The target is a bacterial AraC-type helix-turn-helix transcriptional regulator.

Target sequence: MLRGNNGRRLYEIAAGDSQTQRVTRAVNWLNVHYAEPLRIDELARVANLGNSTLHHRFKALTAMSPLQYQKQLRLQEARRLMINEGLDVSSACYRVGYESPSQFSREYSRQFGCPPSADVNRVRQII

Starting binder: MKREEVIAILEEFGVRVKNIKDEKEAERIKKEYKKRLEEILGKDISEKERDYKFWFIDLVSKVALKESGVSEEMEELFELQKGRLIDFLFPQ

In silico complex, binder last:
């Protein structure tokens, strides 16, 4: 069965699912499993790709390595948990898969421009 | 308010990217929606928030161009990333 109505896609479909579709499956898997330790061979299996192919295509698609992408997801979810659901900083840190609160705080500050506790206090005081 | 306006723009963008036919059209659409989001959000957001919305536009456009815009994987990616972007831009 051919995917889409775009003629450019027909020659890609002749070999099964497209490489982009497979990589996107890996991205979607990480969107759900970001809190688990990242295992490249498992991610490659999810995408039905070799490890090297997954890494290169994941980065080509997302502009990030799988590890960089996972860190972004963890930090964004931690912020949501603290701000929208009221978790304290320590609980959010561990919920998203960090084992070191100091590492969490450093990476959070790099991502958002301020420490986690300061970010939460600033937002909670607005309303 | 700005949250609902951004949601509406992102949903419109999602519809438009599903019909992208070539890279030239993709570049035009990316430029258009980056500009529209910038006009609504202005300078009130951080550089990190600005970078994330541009990254979202780039990512979704790239997937849509390569997949002809209709796969289940593309739909799932769009909805998840739209939700995360909105939560990032408009924390409660």
């Amino acid at each position: 069965m051919l995917r889409g109505n775009n003629g450019r896609r027909l020659y890609e479909i002749a070999a099964g699912d497209s490489q982009t579709q497979r990589v996107t499956r890996a991205v979607n898997w990480l969107n759900v499993h970001y809190a688990e330790p990242l295992r490249i061979d498992e991610l490659a299996r999810v995408a039905n790709l070799g490890n090297s192919t997954l890494h290169h295509r994941f980065k080509a698609l997302t502009a990030m390595s799988p590890l960089q992408y996972q860190k972004q997801l963890r930090l964004q979810e931690a912020r949501r948990l603290m701000i929208n659901e009221g978790l304290d900083v320590s609980s959010a840190c561990y919920r998203v898969g960090y084992e070191s609160p100091s590492q969490f705080s450093r990476e959070y500050s790099r991502q958002f421009g301020c420490p986690p506790s300061a970010d939460v206090n600033r937002v909670r005081q607005i309303i | 308010m700005k949250r609902e306006e951004v949601i509406a723009i992102l949903e419109e963008f999602g519809v438009r990217v599903k019909n992208i036919k070539d890279e030239k059209e993709a570049e035009r659409i990316k430029k258009e929606y980056k500009k529209r989001l910038e006009e609504i959000l202005g300078k009130d957001i951080s550089e990190k928030e600005r970078d994330y919305k541009f990254w979202f536009i780039d990512l979704v456009s790239k997937v849509a161009l390569k997949e002809s815009g209709v796969s289940e994987e593309m739909e799932e990616l769009f909805e998840l990333q739209k939700g995360r972007l909105i939560d990032f831009l408009f924390p409660q």

The structures and binding effects we discuss, however plausible, are computed predictions rather than measurements.

## Mutant 1

Predicted binding after changing binder leucine 59 to isoleucine, glutamate 73 to leucine and phenylalanine 88 to histidine deteriorates sharply. In the starting binder, Leu59 rests against target Leu61 and Thr62, Glu73 forms a salt bridge with target Arg25, and Phe88 meets target Gln76 and Phe112. Leucine cannot supply that charge, but without a reliable modelled complex we cannot assign blame.

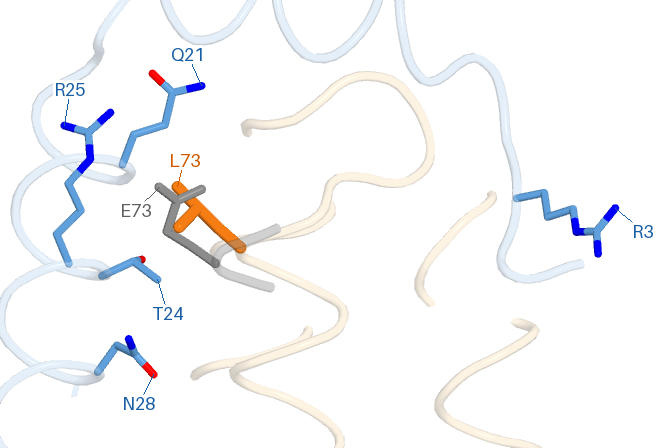
Binder glutamate 73 to leucine near target Gln21, Arg25 and Asn28, with the old side chain gray, the new one orange and target residues blue. The close-ups each come from a single predicted structure, whose polar contacts are dashed; the discussion ignores those that don't recur across predictions.

## Mutant 2

Introduced into the binder, glutamate 73 to tyrosine and aspartate 87 to asparagine give a lower predicted affinity. Tyr73 hydrogen-bonds to target Asp17 but gives up the salt bridge to Arg25, while Asn87 only grazes target Arg80. Removing acids beside two arginines may be the cost. We keep the starting binder.

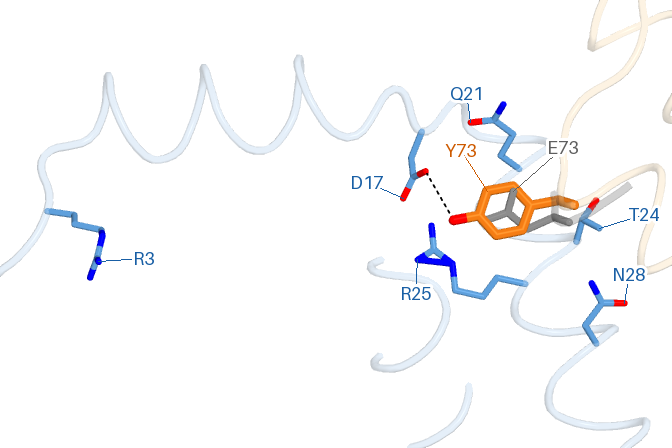
Binder glutamate 73 to tyrosine among target Asp17, Gln21, Thr24 and Arg25.

## Mutant 3

The variant with leucine 65 to phenylalanine and methionine 74 to phenylalanine is predicted to bind more strongly. Before and after, binder position 65 has no lasting target contact, and 74 just brushes target Thr24. Binder Leu77 gains contact with target Val27 but loses its backbone hydrogen bond to Asn28, so any benefit seems indirect. This becomes the current lead.

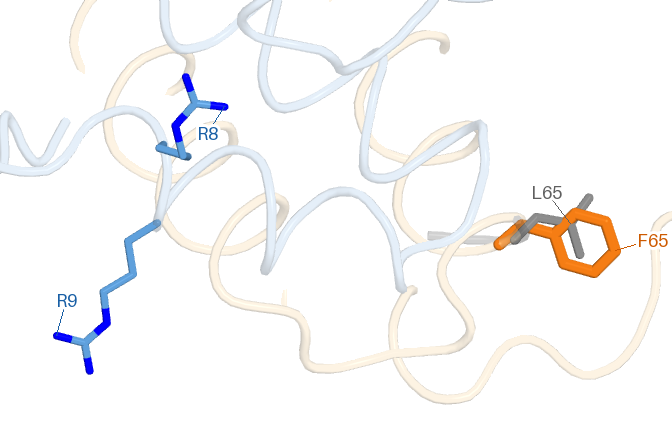
Binder leucine 65 to phenylalanine, shown with target Arg8 and Arg9.

## Mutant 4

With leucine 59 to histidine and glutamate 67 to tyrosine, the binder is expected to hold the target far less tightly than the current lead. No dependable complex emerges. Histidine would bring polarity to target Leu61, and bulky tyrosine may disrupt the hydrogen bonds Glu67 makes to target Thr24 and the Gln21 backbone.

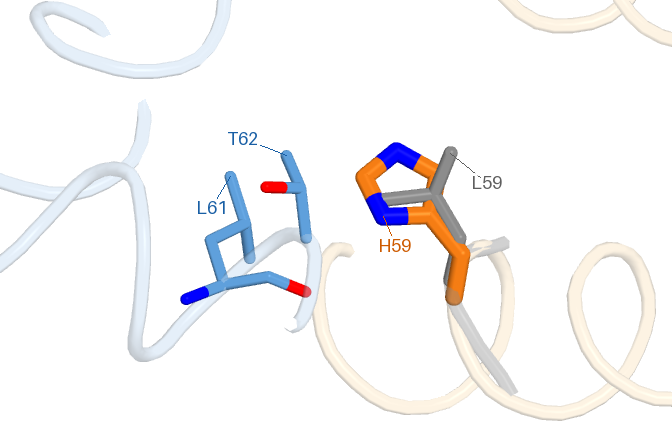
Binder leucine 59 to histidine, overlaid on the earlier pose beside target Leu61 and Thr62.

## Mutant 5

Given glutamate 73 to alanine, leucine 77 to valine and arginine 84 to glutamate, the binder is predicted to bind much worse. Its placement becomes uncertain. All three substitutions hit one helix, removing the partner of target Arg25, shortening the side chain over target Thr24 and Val27, and reversing the charge of a hydrogen-bond donor to target Asn31.

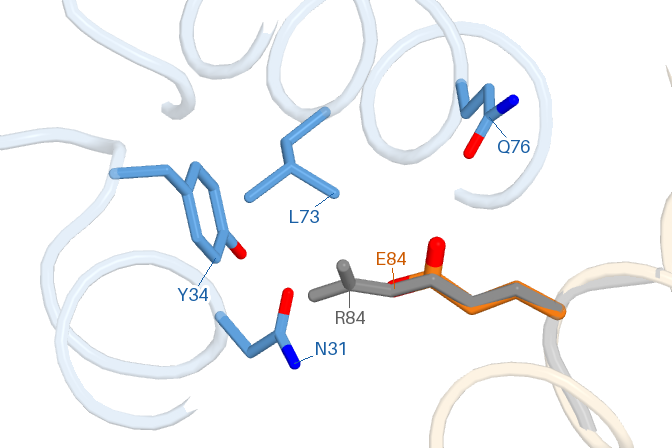
Binder arginine 84 to glutamate, overlaid on the earlier pose near target Asn31, Leu73 and Gln76.

## Mutant 6

Per the model, leucine 59 to isoleucine with glutamate 73 to arginine severely impairs recognition. We get no trustworthy arrangement to inspect. Binder Glu73 lies near target Asp17 as well as Arg25, so arginine might relieve one repulsion while creating another. The branching of Ile59 could also fit poorly against target Leu61.

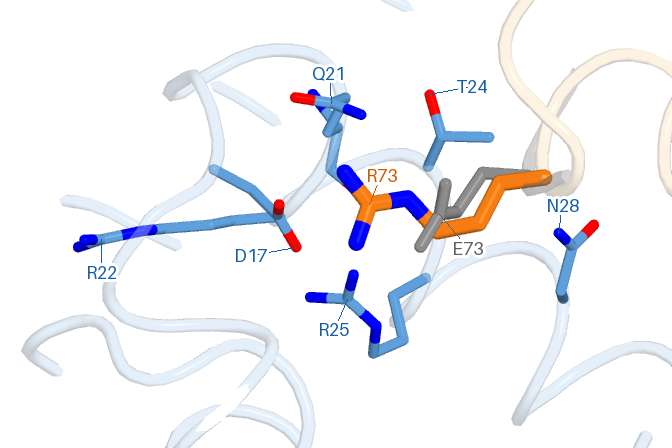
Binder glutamate 73 to arginine, overlaid on the earlier pose near target Asp17, Arg22 and Arg25.

## Mutant 7

Modelled binding after lysine 62 to alanine and valine 63 to isoleucine falls steeply. Binder Lys62 lies along target Leu61 and hydrogen-bonds to the backbone of Ala60 and Leu61. Alanine loses those bonds and most of the contact. Ile63 still meets target Leu61, which makes the missing lysine the likelier cause.

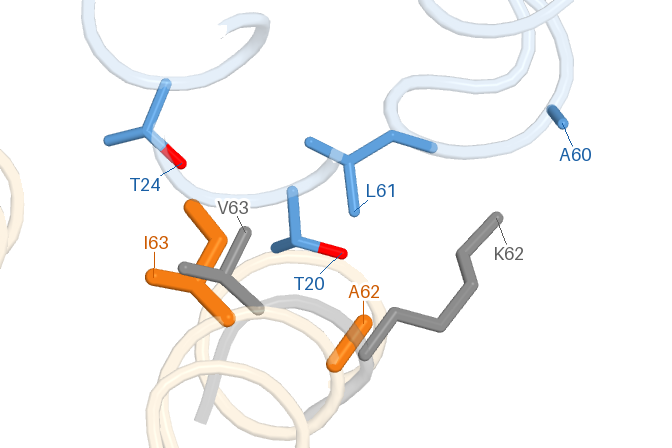
Binder lysine 62 to alanine and valine 63 to isoleucine beside target Ala60 and Leu61.

## Mutant 8

Together, lysine 62 to isoleucine and valine 63 to histidine give a badly compromised predicted affinity. The model cannot place this binder convincingly. Isoleucine has no amine for the target backbone, and histidine is larger and more polar than the valine against target Leu61.

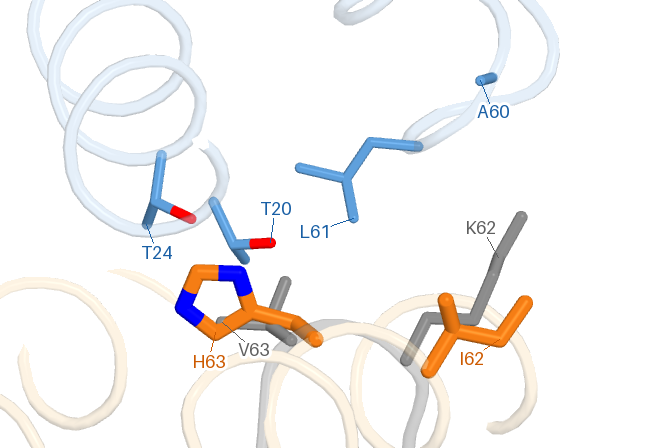
Binder lysine 62 to isoleucine and valine 63 to histidine, overlaid on the earlier pose near target Ala60 and Leu61.

## Mutant 9

The variant with lysine 62 to isoleucine and glutamine 92 to glutamate is expected to bind far less strongly. Again the complex is unresolved. Binder Gln92 bonds to target Asn84 through its backbone, which glutamate retains, so suspicion returns to Lys62.

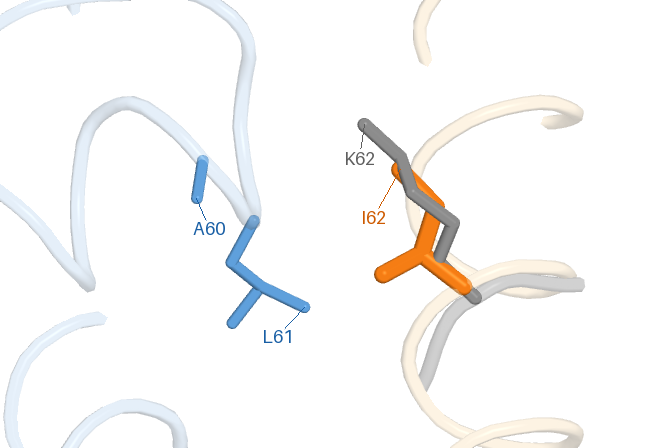
Binder lysine 62 to isoleucine beside target Ala60 and Leu61.

## Mutant 10

With phenylalanine 54 to proline, leucine 59 to phenylalanine and leucine 80 to phenylalanine, the binder is predicted to hold the target more tightly than the current lead. Loop position 54, previously unengaged, now nestles against target Met64 and Tyr69. Phe59 keeps target Leu61 and Thr62, and Phe80 reaches target Leu73 as well as Asn31.

The binder shifts, and its Tyr52 and Trp55 lose hydrogen bonds to the target. Broader nonpolar contact plausibly outweighs that loss. We carry all three substitutions forward.

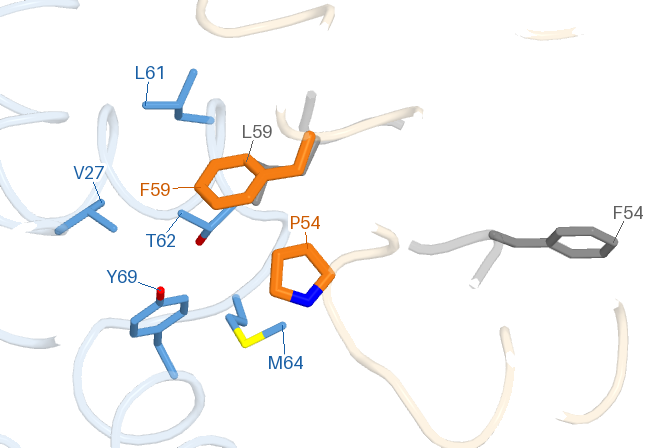
Binder phenylalanine 54 to proline and leucine 59 to phenylalanine with target Leu61, Thr62, Met64 and Tyr69.

## Mutant 11

If the binder receives lysine 53 to tryptophan, glutamate 73 to serine and leucine 77 to asparagine, the model expects much poorer binding. No credible binding mode appears. Tryptophan adds bulk where Lys53 meets target Gln72, serine forfeits the Arg25 salt bridge, and asparagine would offer a polar group to the target's nonpolar Val27.

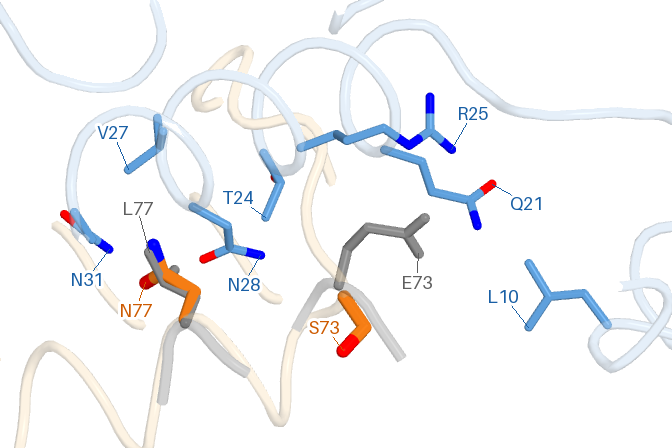
Binder glutamate 73 to serine and leucine 77 to asparagine, overlaid on the earlier pose near target Arg25, Val27 and Asn28.

## Mutant 12

In the model, glutamate 76 to lysine with leucine 77 to tyrosine greatly weakens recognition. Tyr77 preserves leucine's contacts with target Thr24, Val27 and Asn28, but Lys76 largely withdraws from Asn28. Farther away, binder Pro54 leaves target Met64 and Tyr69, suggesting a disturbance that spreads across the interface.

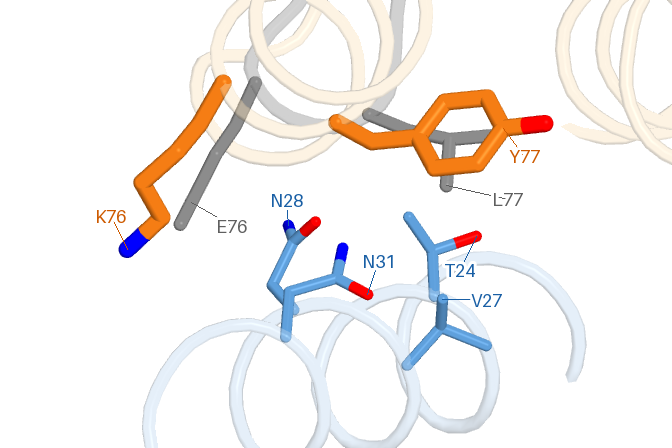
Binder glutamate 76 to lysine and leucine 77 to tyrosine with target Thr24, Val27 and Asn28.

## Mutant 13

Computed binding after lysine 21 to aspartate and glutamate 76 to glycine deteriorates markedly. Binder position 21 stays off the interface. Gly76 scarcely reaches target Asn28, and glycine may loosen its helix. The binder moves, and Pro54 again loses its target contacts.

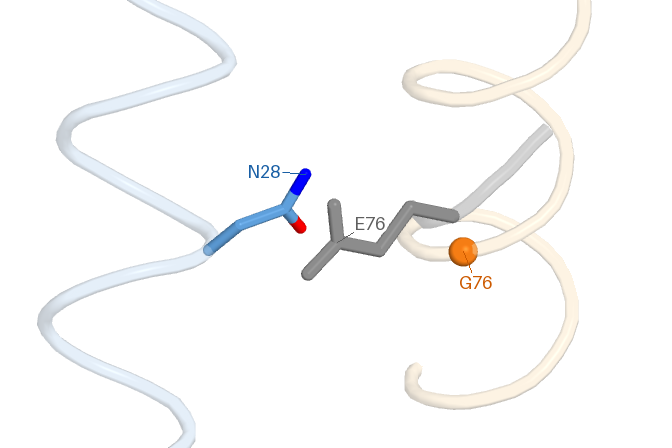
Binder glutamate 76 to glycine beside target Asn28.

## Mutant 14

Introducing lysine 53 to asparagine, lysine 62 to serine and aspartate 87 to valine leaves the predicted affinity far lower. Asn53 lets go of target Gln72, while Val87 still touches target Arg80. Ser62 loses the bond to the target's Ala60 backbone and hardly meets Leu61, so reach may matter here as well as polarity. The binder also shifts position.

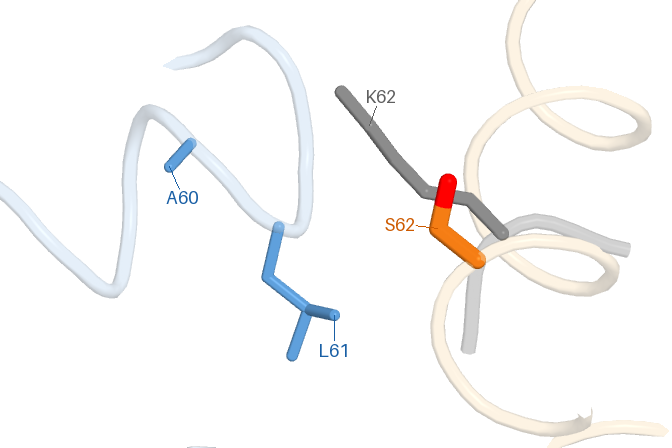
Binder lysine 62 to serine beside target Ala60 and Leu61.

## Mutant 15

The variant with valine 63 to glutamine and glutamate 76 to glycine is predicted to bind much less strongly. Its orientation is undetermined. Glutamine would put an amide against the target's greasy Leu61, while glycine removes the side chain that meets target Asn28.

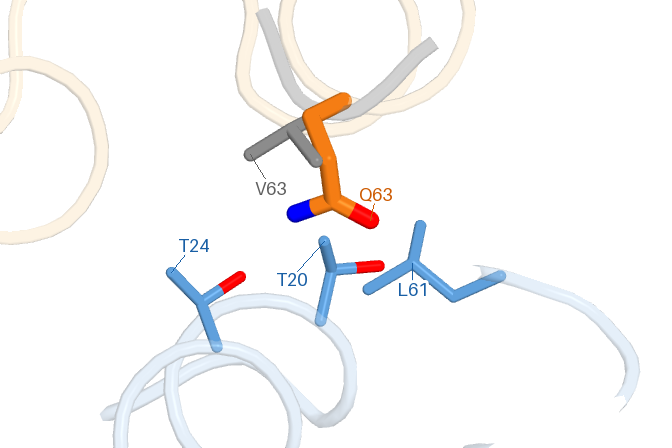
Binder valine 63 to glutamine, overlaid on the earlier pose near target Thr20, Thr24 and Leu61.

## Mutant 16

With serine 68 to glycine and leucine 77 to phenylalanine, the binder is expected to grip the target more tightly than the current lead. Loop position 68 remains without steady contact. Phe77 keeps target Thr24 and Val27, and its backbone still bonds to Asn28. Binder Phe59 gains target Tyr69 and Glu67 gains Val23, although Glu73 loses its bond to Gln21. The ring may fill this surface better, or glycine may let the loop settle. Both substitutions stay.

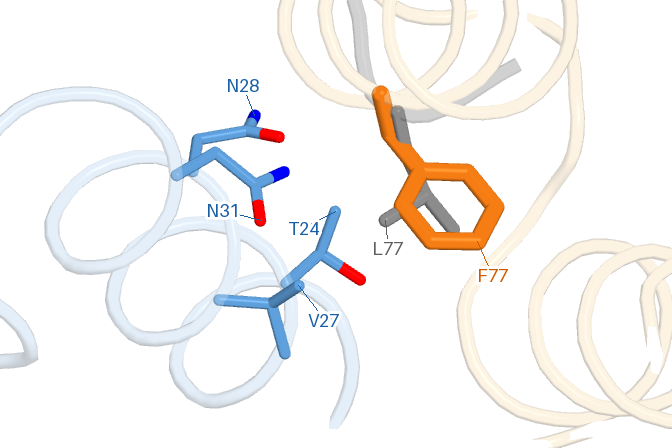
Binder leucine 77 to phenylalanine with target Thr24, Val27, Asn28 and Asn31.

## What the target wants

Mutant 16, which also carries the substitutions from mutants 3 and 10, is the best design overall. It has a confidently modelled interface and is predicted to bind far better than the starting binder.

Final binder: MKREEVIAILEEFGVRVKNIKDEKEAERIKKEYKKRLEEILGKDISEKERDYKPWFIDFVSKVAFKEGGVSEEFEEFFEFQKGRLIDFLFPQ

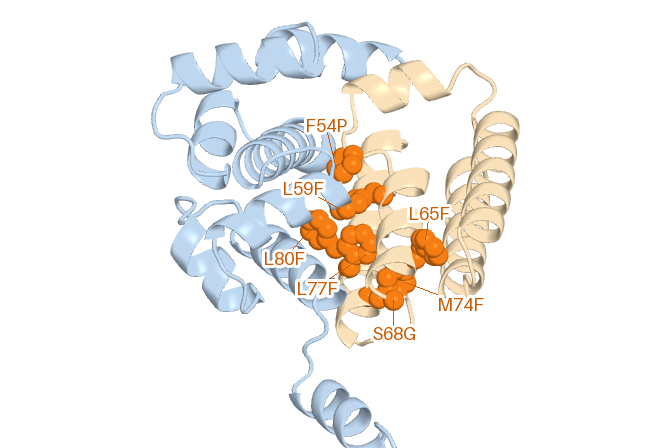
The final complex, with the target pale blue, the binder pale orange and side chains that differ from the start as orange spheres.

No substitution was tried alone, so individual preferences are inferences. The predictions favor nonpolar binder side chains over the target's hydrophobic patches: Pro54 on Met64 and Tyr69, Phe59 on Val27, Thr62 and Tyr69, Val63 on Leu61, Phe77 on Thr24 and Val27, and Phe80 on Asn31 and Leu73.

Around these, they favor long polar side chains: binder Lys62 reaching the target's Ala60 backbone, Glu67 bonding to Thr24, Glu73 pairing with Arg25, and Glu76 resting on Asn28. Binder Gln81 and Arg84 also engage the target, at Tyr69 and Leu73 respectively.

Every mutant that replaces binder Lys62, Val63, Glu73 or Glu76 is predicted to bind worse. The predictions therefore favor keeping those residues, and avoiding polar side chains at binder positions 59 and 77, where they would face nonpolar target surface.